# Tuning a helical minibinder against a macro domain

The starting design is a 76-residue minibinder with three helices, set against a macro domain-containing protein from Bacteroidota.

Target sequence: MIQSESNSINRPIYTPEHIDSLQPNEVFVFGSNLEGHHGGGAARTALKLFGAIYGQGVGLQGQSYAIPTMQGGIETIQPYVEDFVQFAKKNQHLFFYVTRIGCGIAGFRDEEIAPLFANALSLNNVCLPKSFVDYLDRLNIHLKQ

Starting binder sequence: MNAEEFFESISSEELVKQYKAITADAKRAEAGTARRLSYVESPEERAKALEDLEEYLEGPEEALELIVKIYKEQNA

In silico complex, binder last:
């Protein structure tokens, strides 16, 4: 059983590797298949704990947000990440924990996915995995050189 | 909604389409795991990749069983 108390004062800097509870305005962002089968990994967590909807492969569902990652290469994922970023900008009352979408069962490297989230770095209501932020920081250092 | 509610809410024809889609998703999970294994270096990371796949495939297995059950009920 999960009963939340307010602890909005001390949100983590990076998306925790394990999330088993959310405050009411927090959203678990996970990688999905487009059909919304939610069979394992973060998708199964979202289905079990955070109100993901079996059969819905995209977007906000309960306290979760699905980004399809199983349909093809990075180019198939990119438009869904762009939609997520716009959704987060439009919904500043929600706080999003982005998991390492695409980097588990879908089999992509963190370095392949992280660039898709570059535009999320400036958002105050989006938390990213440490590996994504680390990679984006290295890219910024290289670009400045 | 959960998987059982979802499958109960759709037609027999759509159940067959879901069966095919779930089978295809399991194959995509296997392909993704093969890709992951091609770049992880340690025995620990490889074991994790294989364990993740094993755990993931439990979902499709359960869903396919539900589909068969519900299909038979709809066509009894």
């Amino acid at each position: 059983m999960i009963q939340s108390e307010s602890n909005s004062i001390n949100r983590p800097i990076y998306t925790p590797e394990h999330i088993d509870s959310l405050q009411p305005n927090e959203v678990f962002v996970f990688g999905s298949n487009l059909e919304g089968h939610h069979g394992g990994g973060a998708a199964r967590t979202a289905l079990k704990l955070f109100g993901a909807i079996y059969g819905q492969g995209v977007g906000l569902q309960g306290q979760s947000y699905a980004i399809p990652t199983m349909q093809g290469g990075i180019e198939t994922i990119q438009p869904y990440v762009e939609d997520f970023v716009q959704f987060a900008k439009k919904n500043q009352h929600l706080f999003f924990y982005v998991t390492r979408i695409g980097c588990g069962i879908a089999g992509f490297r963190d370095e392949e996915i992280a660039p898709l989230f570059a535009n999320a770095l400036s958002l105050n209501n989006v938390c990213l995995p440490k590996s994504f932020v680390d990679y984006l920081d290295r890219l910024n250092i290289h670009l400045k050189q | 909604m959960n998987a059982e509610e979802f499958f109960e809410s759709i037609s027999s024809e759509e159940l067959v389409k879901q069966y095919k889609a779930i089978t295809a998703d399991a194959k995509r999970a296997e392909a993704g795991t093969a890709r992951r294994l091609s770049y992880v270096e340690s025995p620990e990371e490889r074991a994790k990749a294989l364990e993740d796949l094993e755990e993931y495939l439990e979902g499709p297995e359960e869903a396919l069983e539900l589909i068969v059950k519900i299909y038979k009920e709809q066509n009894a």

The binder sits mostly on target loops. In its first helix, Ala3, Phe6 and Phe7 gather around the target's Tyr54. Its second helix runs past target His37, Asn33 and Met70 to the loop spanning Gly104 to Arg109. From the third, Leu53 and Tyr56 rest on target Ile105, and Glu58 forms a salt bridge with target Arg44.

All structures and effects here come from computer prediction, and real binding may differ. Each candidate mutates the working design, the best binder so far, and is compared with it.

## 1. Asp25Asn

Does position 25, in the second helix, need its negative charge? With Asp25Asn, predicted affinity holds steady. Aspartate hydrogen-bonds to the target's Asn33, whereas the neutral amide only rests against it. Neither charge nor bond seems essential, and the working design keeps Asp25.

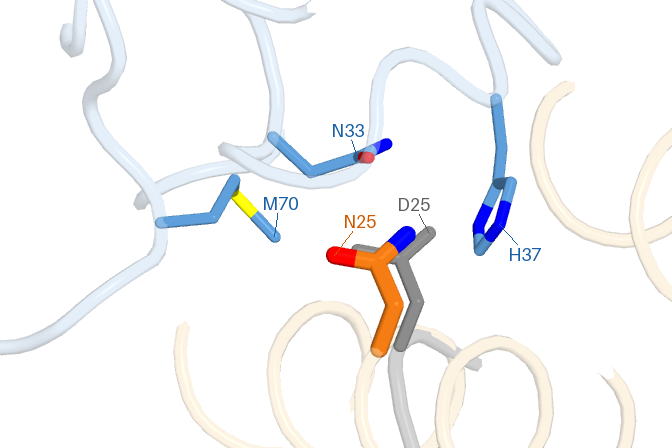
Asp25Asn near Asn33, His37 and Met70, with the old side chain in gray, the new one in orange and target residues in blue. Here and below, any dashes link polar atoms that lie close in one sampled model; a bond that most other predictions lack is treated as absent in the text.

## 2. Asp25Glu

What if the same acid is one carbon longer? Asp25Glu is predicted to diminish binding. Glutamate also gives up the bond to target Asn33, and new contacts from binder Ala29 and Arg35 do not compensate. Since asparagine loses that bond harmlessly, the extra length is the likelier problem.

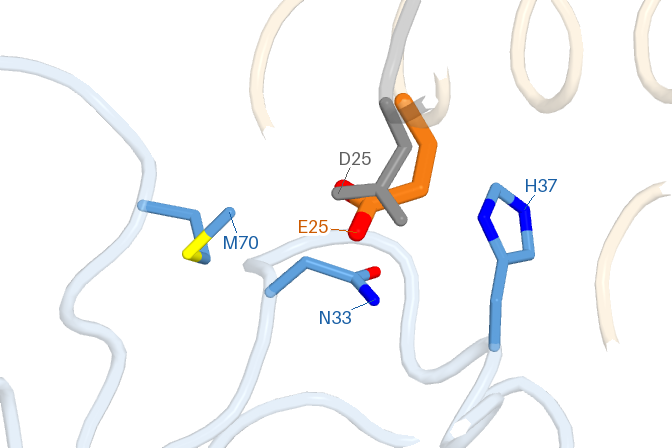
Asp25Glu beside the target's Asn33, His37 and Met70.

## 3. Glu41Ser

What does a small, neutral residue do in the loop after the second helix? Glu41Ser leaves the ranking essentially unchanged. Neither side chain makes lasting contact with the target, which probably explains the indifference.

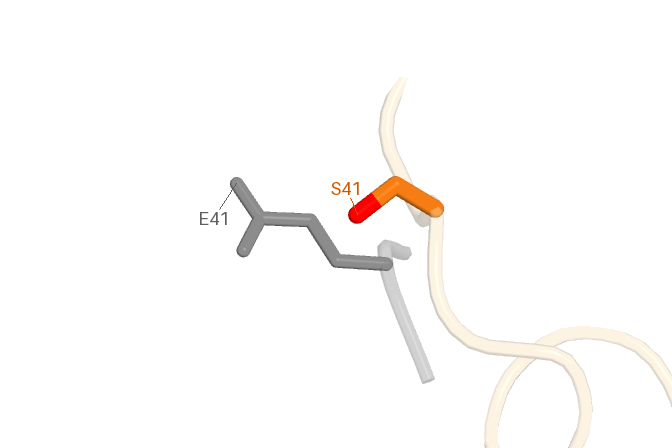
Glu41Ser, with no target residue near enough to be drawn.

## 4. Ile22Gln

Can a polar side chain replace a hydrophobic one in the second helix? Ile22Gln is predicted to be harmless, though no help. Glutamine lies against target His37 as isoleucine does, and adds a hydrogen bond to Tyr54. Meanwhile, His37 trades its bond with binder Gln18 for one with Asp25, so the changes may simply balance. Ile22 stays.

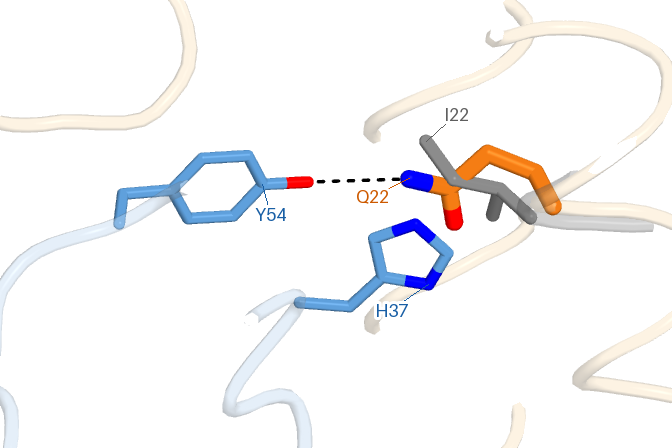
Ile22Gln with the target's His37 and Tyr54.

## 5. Ile22Leu/Tyr56Arg

What happens when leucine takes position 22 and arginine replaces a third-helix aromatic? Ile22Leu/Tyr56Arg ranks about level with the working design. Leucine preserves the contact with target His37. Arginine still reaches Ile105, plausibly with its hydrocarbon stem, but lacks the tyrosine's contact with Gly40. The salt bridge from binder Glu58 to target Arg44 also disappears. The pair is not carried forward.

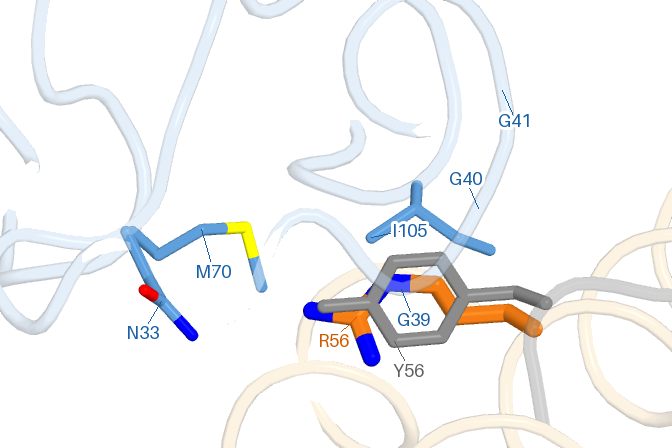
Tyr56Arg among target residues including Gly40, Gly41 and Ile105.

## 6. Gln18His/Asp25Asn

How does Asn25 fare with a histidine two helical turns away? With Gln18His/Asp25Asn, predicted affinity rises. His18 keeps the glutamine's hydrogen bond to target His37 and also leans on Glu35. Asn25 stays against Asn33 and now hydrogen-bonds to Glu35, an acid that an amide should suit better than aspartate does.

Elsewhere, binder Ala29, Arg36 and Glu55 gain contacts with target Ile105, Gly104 and Gly41, respectively, while Met1 and Tyr56 each lose one. Asn25 alone changes little, so the gain presumably needs His18, either by itself or in partnership. Both mutations enter the working design.

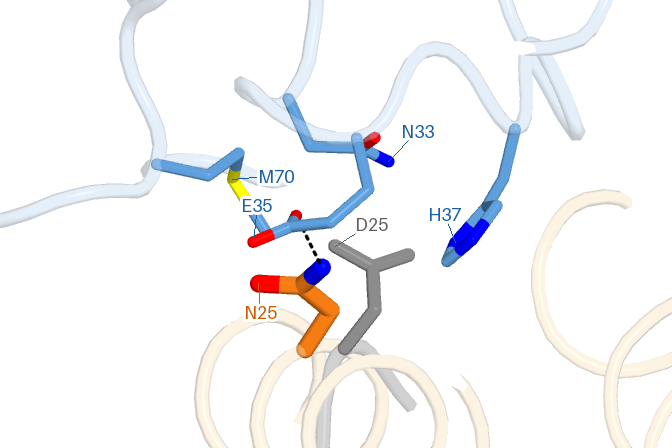
Asp25Asn, one of the two mutations, near the target's Asn33, Glu35, His37 and Met70.

## 7. Arg35Gln/Glu55Lys

What follows from removing one charge and reversing another? Arg35Gln/Glu55Lys makes little difference to predicted binding. In the working design, Arg35 bonds to the target's Gly107 backbone and pairs with Glu112, while Glu55 bonds to the Gly41 backbone and pairs with Arg44. Gln35 only grazes Gly107, and Lys55 finds no stable partner.

Binder Arg28 shifts its hydrogen bond from target Met70 to Ala106, but the contacts do not explain why so much loss is tolerated. The working design stays as it is.

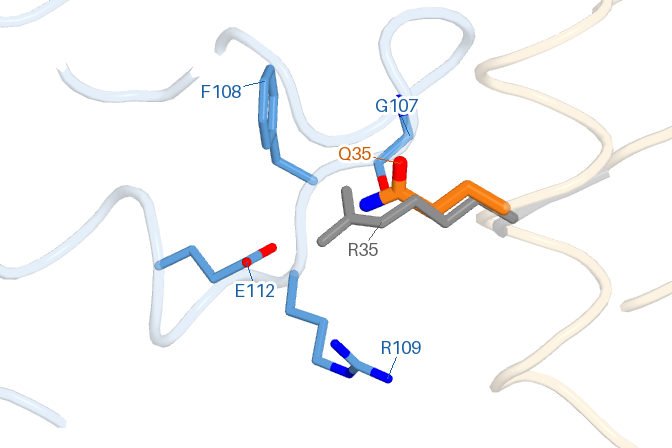
Arg35Gln near the target's Gly107, Phe108, Arg109 and Glu112.

## 8. Ala29His/Gly32Leu

Can two small residues in the second helix grow larger? Ala29His/Gly32Leu ranks far lower, and the prediction yields no reliable placement of the binder. Before mutation, Ala29 touches target Ile105, and Gly32 skims Ile105, Ala106 and Gly107. Added bulk probably keeps the helix from lying close to this loop, although this candidate cannot tell us which mutation is responsible.

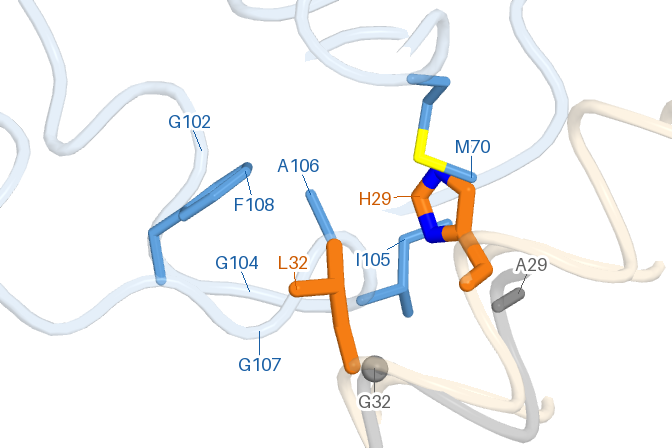
Ala29His/Gly32Leu laid onto the earlier design's pose, beside target Met70 and the loop including Ile105, Ala106 and Gly107.

## 9. Pro60Phe

What about an aromatic ring in place of the third helix's proline? Pro60Phe is predicted to boost binding. Proline has no persistent target contact, whereas phenylalanine reaches His37, whose flat ring is a natural partner. Removing proline may also steady the helix.

Binder Met1 regains its backbone bond with target Tyr54, and Tyr56 returns to Gly40. A few contacts go, including His18 against target Glu35 and the Glu58 salt bridge to Arg44. Phe60 joins the working design.

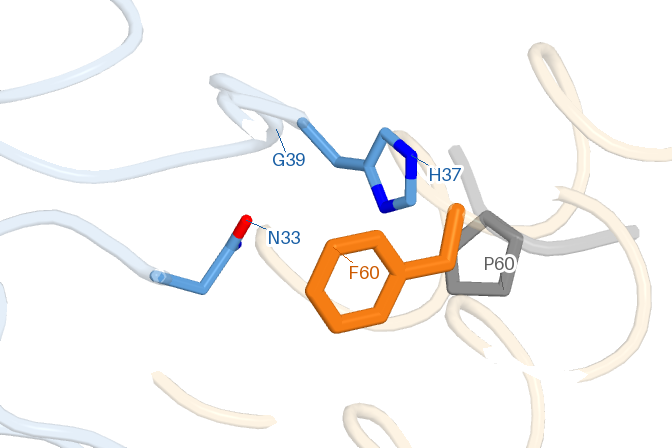
Pro60Phe with the target's Asn33, His37 and Gly39.

## 10. Phe7Leu

Can leucine stand in for a ring in the first helix? With Phe7Leu, the modelled interface deteriorates. Phenylalanine lies against target Tyr54, but leucine makes no steady contact, and binder Glu55 loses its bond to Gly41. Hydrophobicity alone seems insufficient here, as the ring's reach and flat face probably matter.

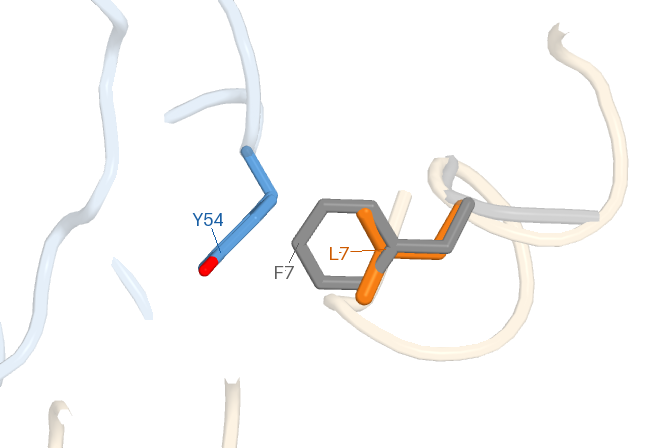
Phe7Leu beside the target's Tyr54.

## 11. Tyr39His/Arg46His

What do histidines at positions 39 and 46 bring? Predicted affinity barely moves with Tyr39His/Arg46His. Like tyrosine, His39 rests on target Arg109, but its hydrogen bond goes to the backbone of Gly107 instead of Phe108. The smaller polar ring appears to do a similar job. Position 46 stays clear of the target, and binder Asn25 adds a bond to His37. Neither mutation is kept.

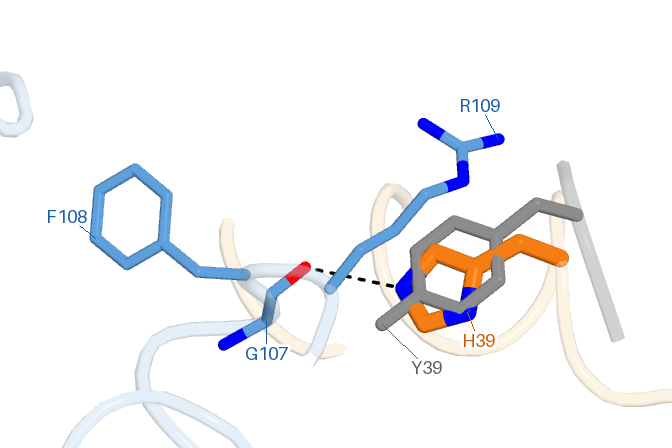
Tyr39His near the target's Gly107, Phe108 and Arg109.

## 12. Ala3Phe

How does the first helix take an additional aromatic ring? Ala3Phe makes predicted affinity fall sharply. Phenylalanine contacts target Tyr54, just as alanine does, but finds no new partner, and binder Glu55 loses hold of target Gly40 and Gly41. The large ring may crowd a snug site and shift the binder, though the contacts alone hardly account for so large a drop.

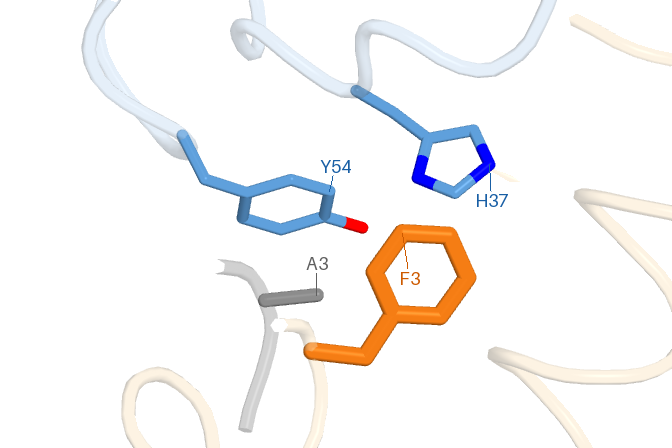
Ala3Phe with the target's His37 and Tyr54.

## 13. Tyr39His/Glu41Ser

Does His39 behave differently with serine nearby? Tyr39His/Glu41Ser ranks much the same as the working design. Histidine again meets target Arg109 and the Gly107 backbone, and Ser41 remains away from the interface. This agrees with the earlier results at both positions, and Tyr39 and Glu41 stay.

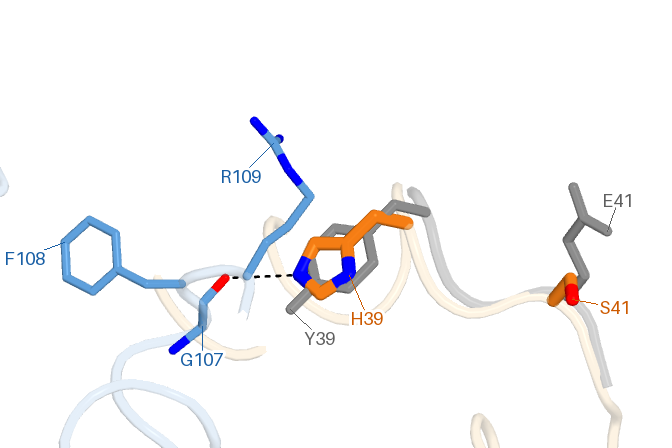
Tyr39His/Glu41Ser, shown with the target's Gly107, Phe108 and Arg109.

## 14. Ile22Val/Leu53Asp

What if one hydrophobic residue shrinks and another becomes an acid? Ile22Val/Leu53Asp is predicted to be neither helpful nor harmful. Valine still meets target His37, like every residue tried at position 22. Leu53 by now only brushes Ile105, as does aspartate, so there is probably little hydrophobic contact to lose. The pair is set aside.

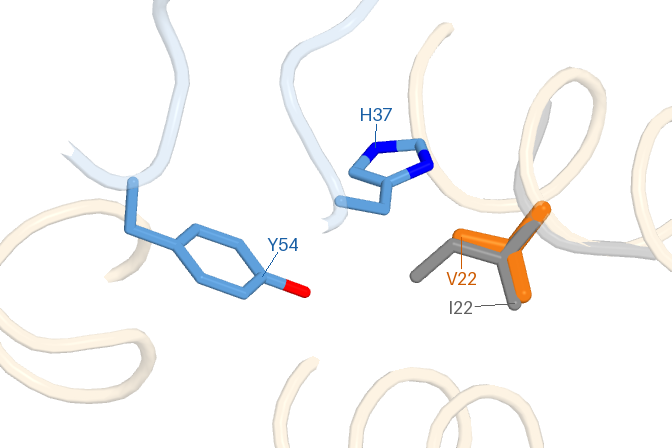
Ile22Val beside the target's His37 and Tyr54.

## 15. Ala29Leu

Is there room for a larger residue at position 29 alone? With Ala29Leu, the modelled interface is about as good as before. Leucine keeps the contact with target Ile105, a compatible hydrophobic neighbor. Binder Met1 and Tyr56 pick up target Ile53 and Gly39, while Glu55 lets go of Gly40 and Gly41. Ala29 stays, but this tolerance casts suspicion on Leu32 in the eighth candidate.

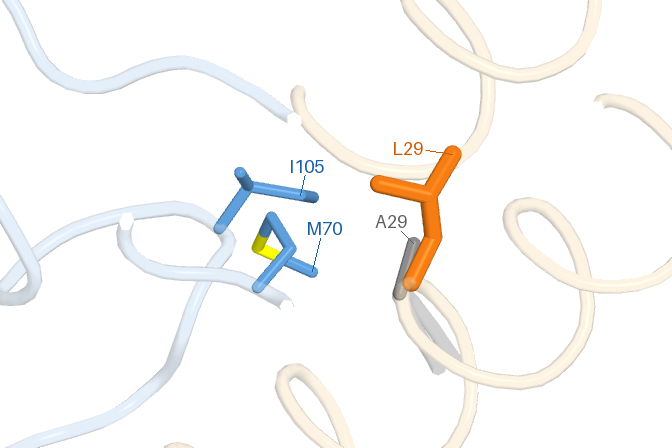
Ala29Leu near the target's Met70 and Ile105.

## 16. Gly32Asn/Leu53Asp

How does a polar side chain at position 32 fare alongside Asp53? Gly32Asn/Leu53Asp is predicted to diminish binding greatly. Where glycine only skims the target, asparagine presses on Ala106 and Gly107 and hydrogen-bonds to the backbones of Ile105 and Ala106. Asp53 remains marginal, and binder Glu55 again loses Gly40 and Gly41.

Because Asp53 is tolerated alongside Val22, Asn32 is the likelier cause. Its side chain may wedge the helix away from the loop, at a cost that new hydrogen bonds cannot repay.

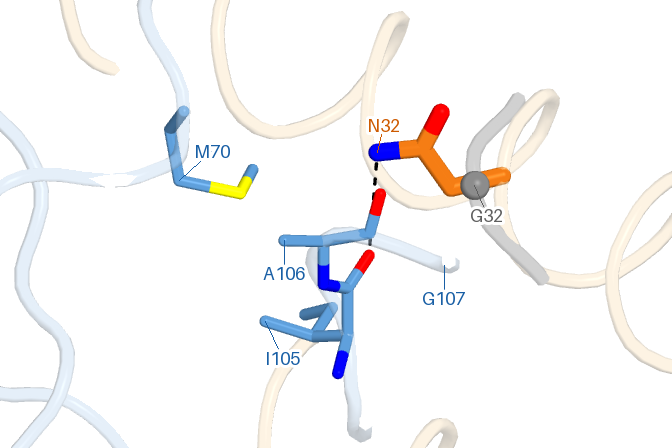
Gly32Asn with the target's Met70, Ile105, Ala106 and Gly107.

## The resulting design

The best design overall is the ninth candidate, carrying Gln18His/Asp25Asn/Pro60Phe. It ranks higher than the start, and its interface is predicted with confidence.

Final binder sequence: MNAEEFFESISSEELVKHYKAITANAKRAEAGTARRLSYVESPEERAKALEDLEEYLEGFEEALELIVKIYKEQNA

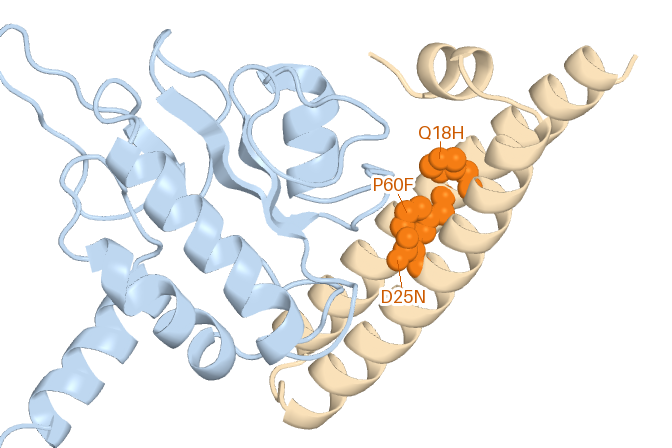
The whole final complex, with the target in pale blue, the binder in pale orange and the mutated side chains as orange spheres.

## What this target wants

Around the target's Asn33, Glu35 and His37, the predictions favor an aromatic ring at binder position 60 and the pairing of His18 with Asn25. Position 25 does better with a short side chain than with glutamate, while position 22 accepts several shapes. At target Tyr54, they favor a small Ala3 beside an aromatic Phe7.

Along the target's Gly104 to Arg109 loop, close approach seems to matter most. Glycine is favored at binder position 32, since both candidates that replace it rank far lower, though each carries another mutation. Position 29 accepts alanine or leucine, and position 39 tyrosine or histidine. Positions 41, 46 and 53 appear permissive, and the salt bridges seem dispensable.

The predictions argue against adding bulk at positions 3 and 32, removing the ring at 7, or judging a mutation by its new hydrogen bonds alone.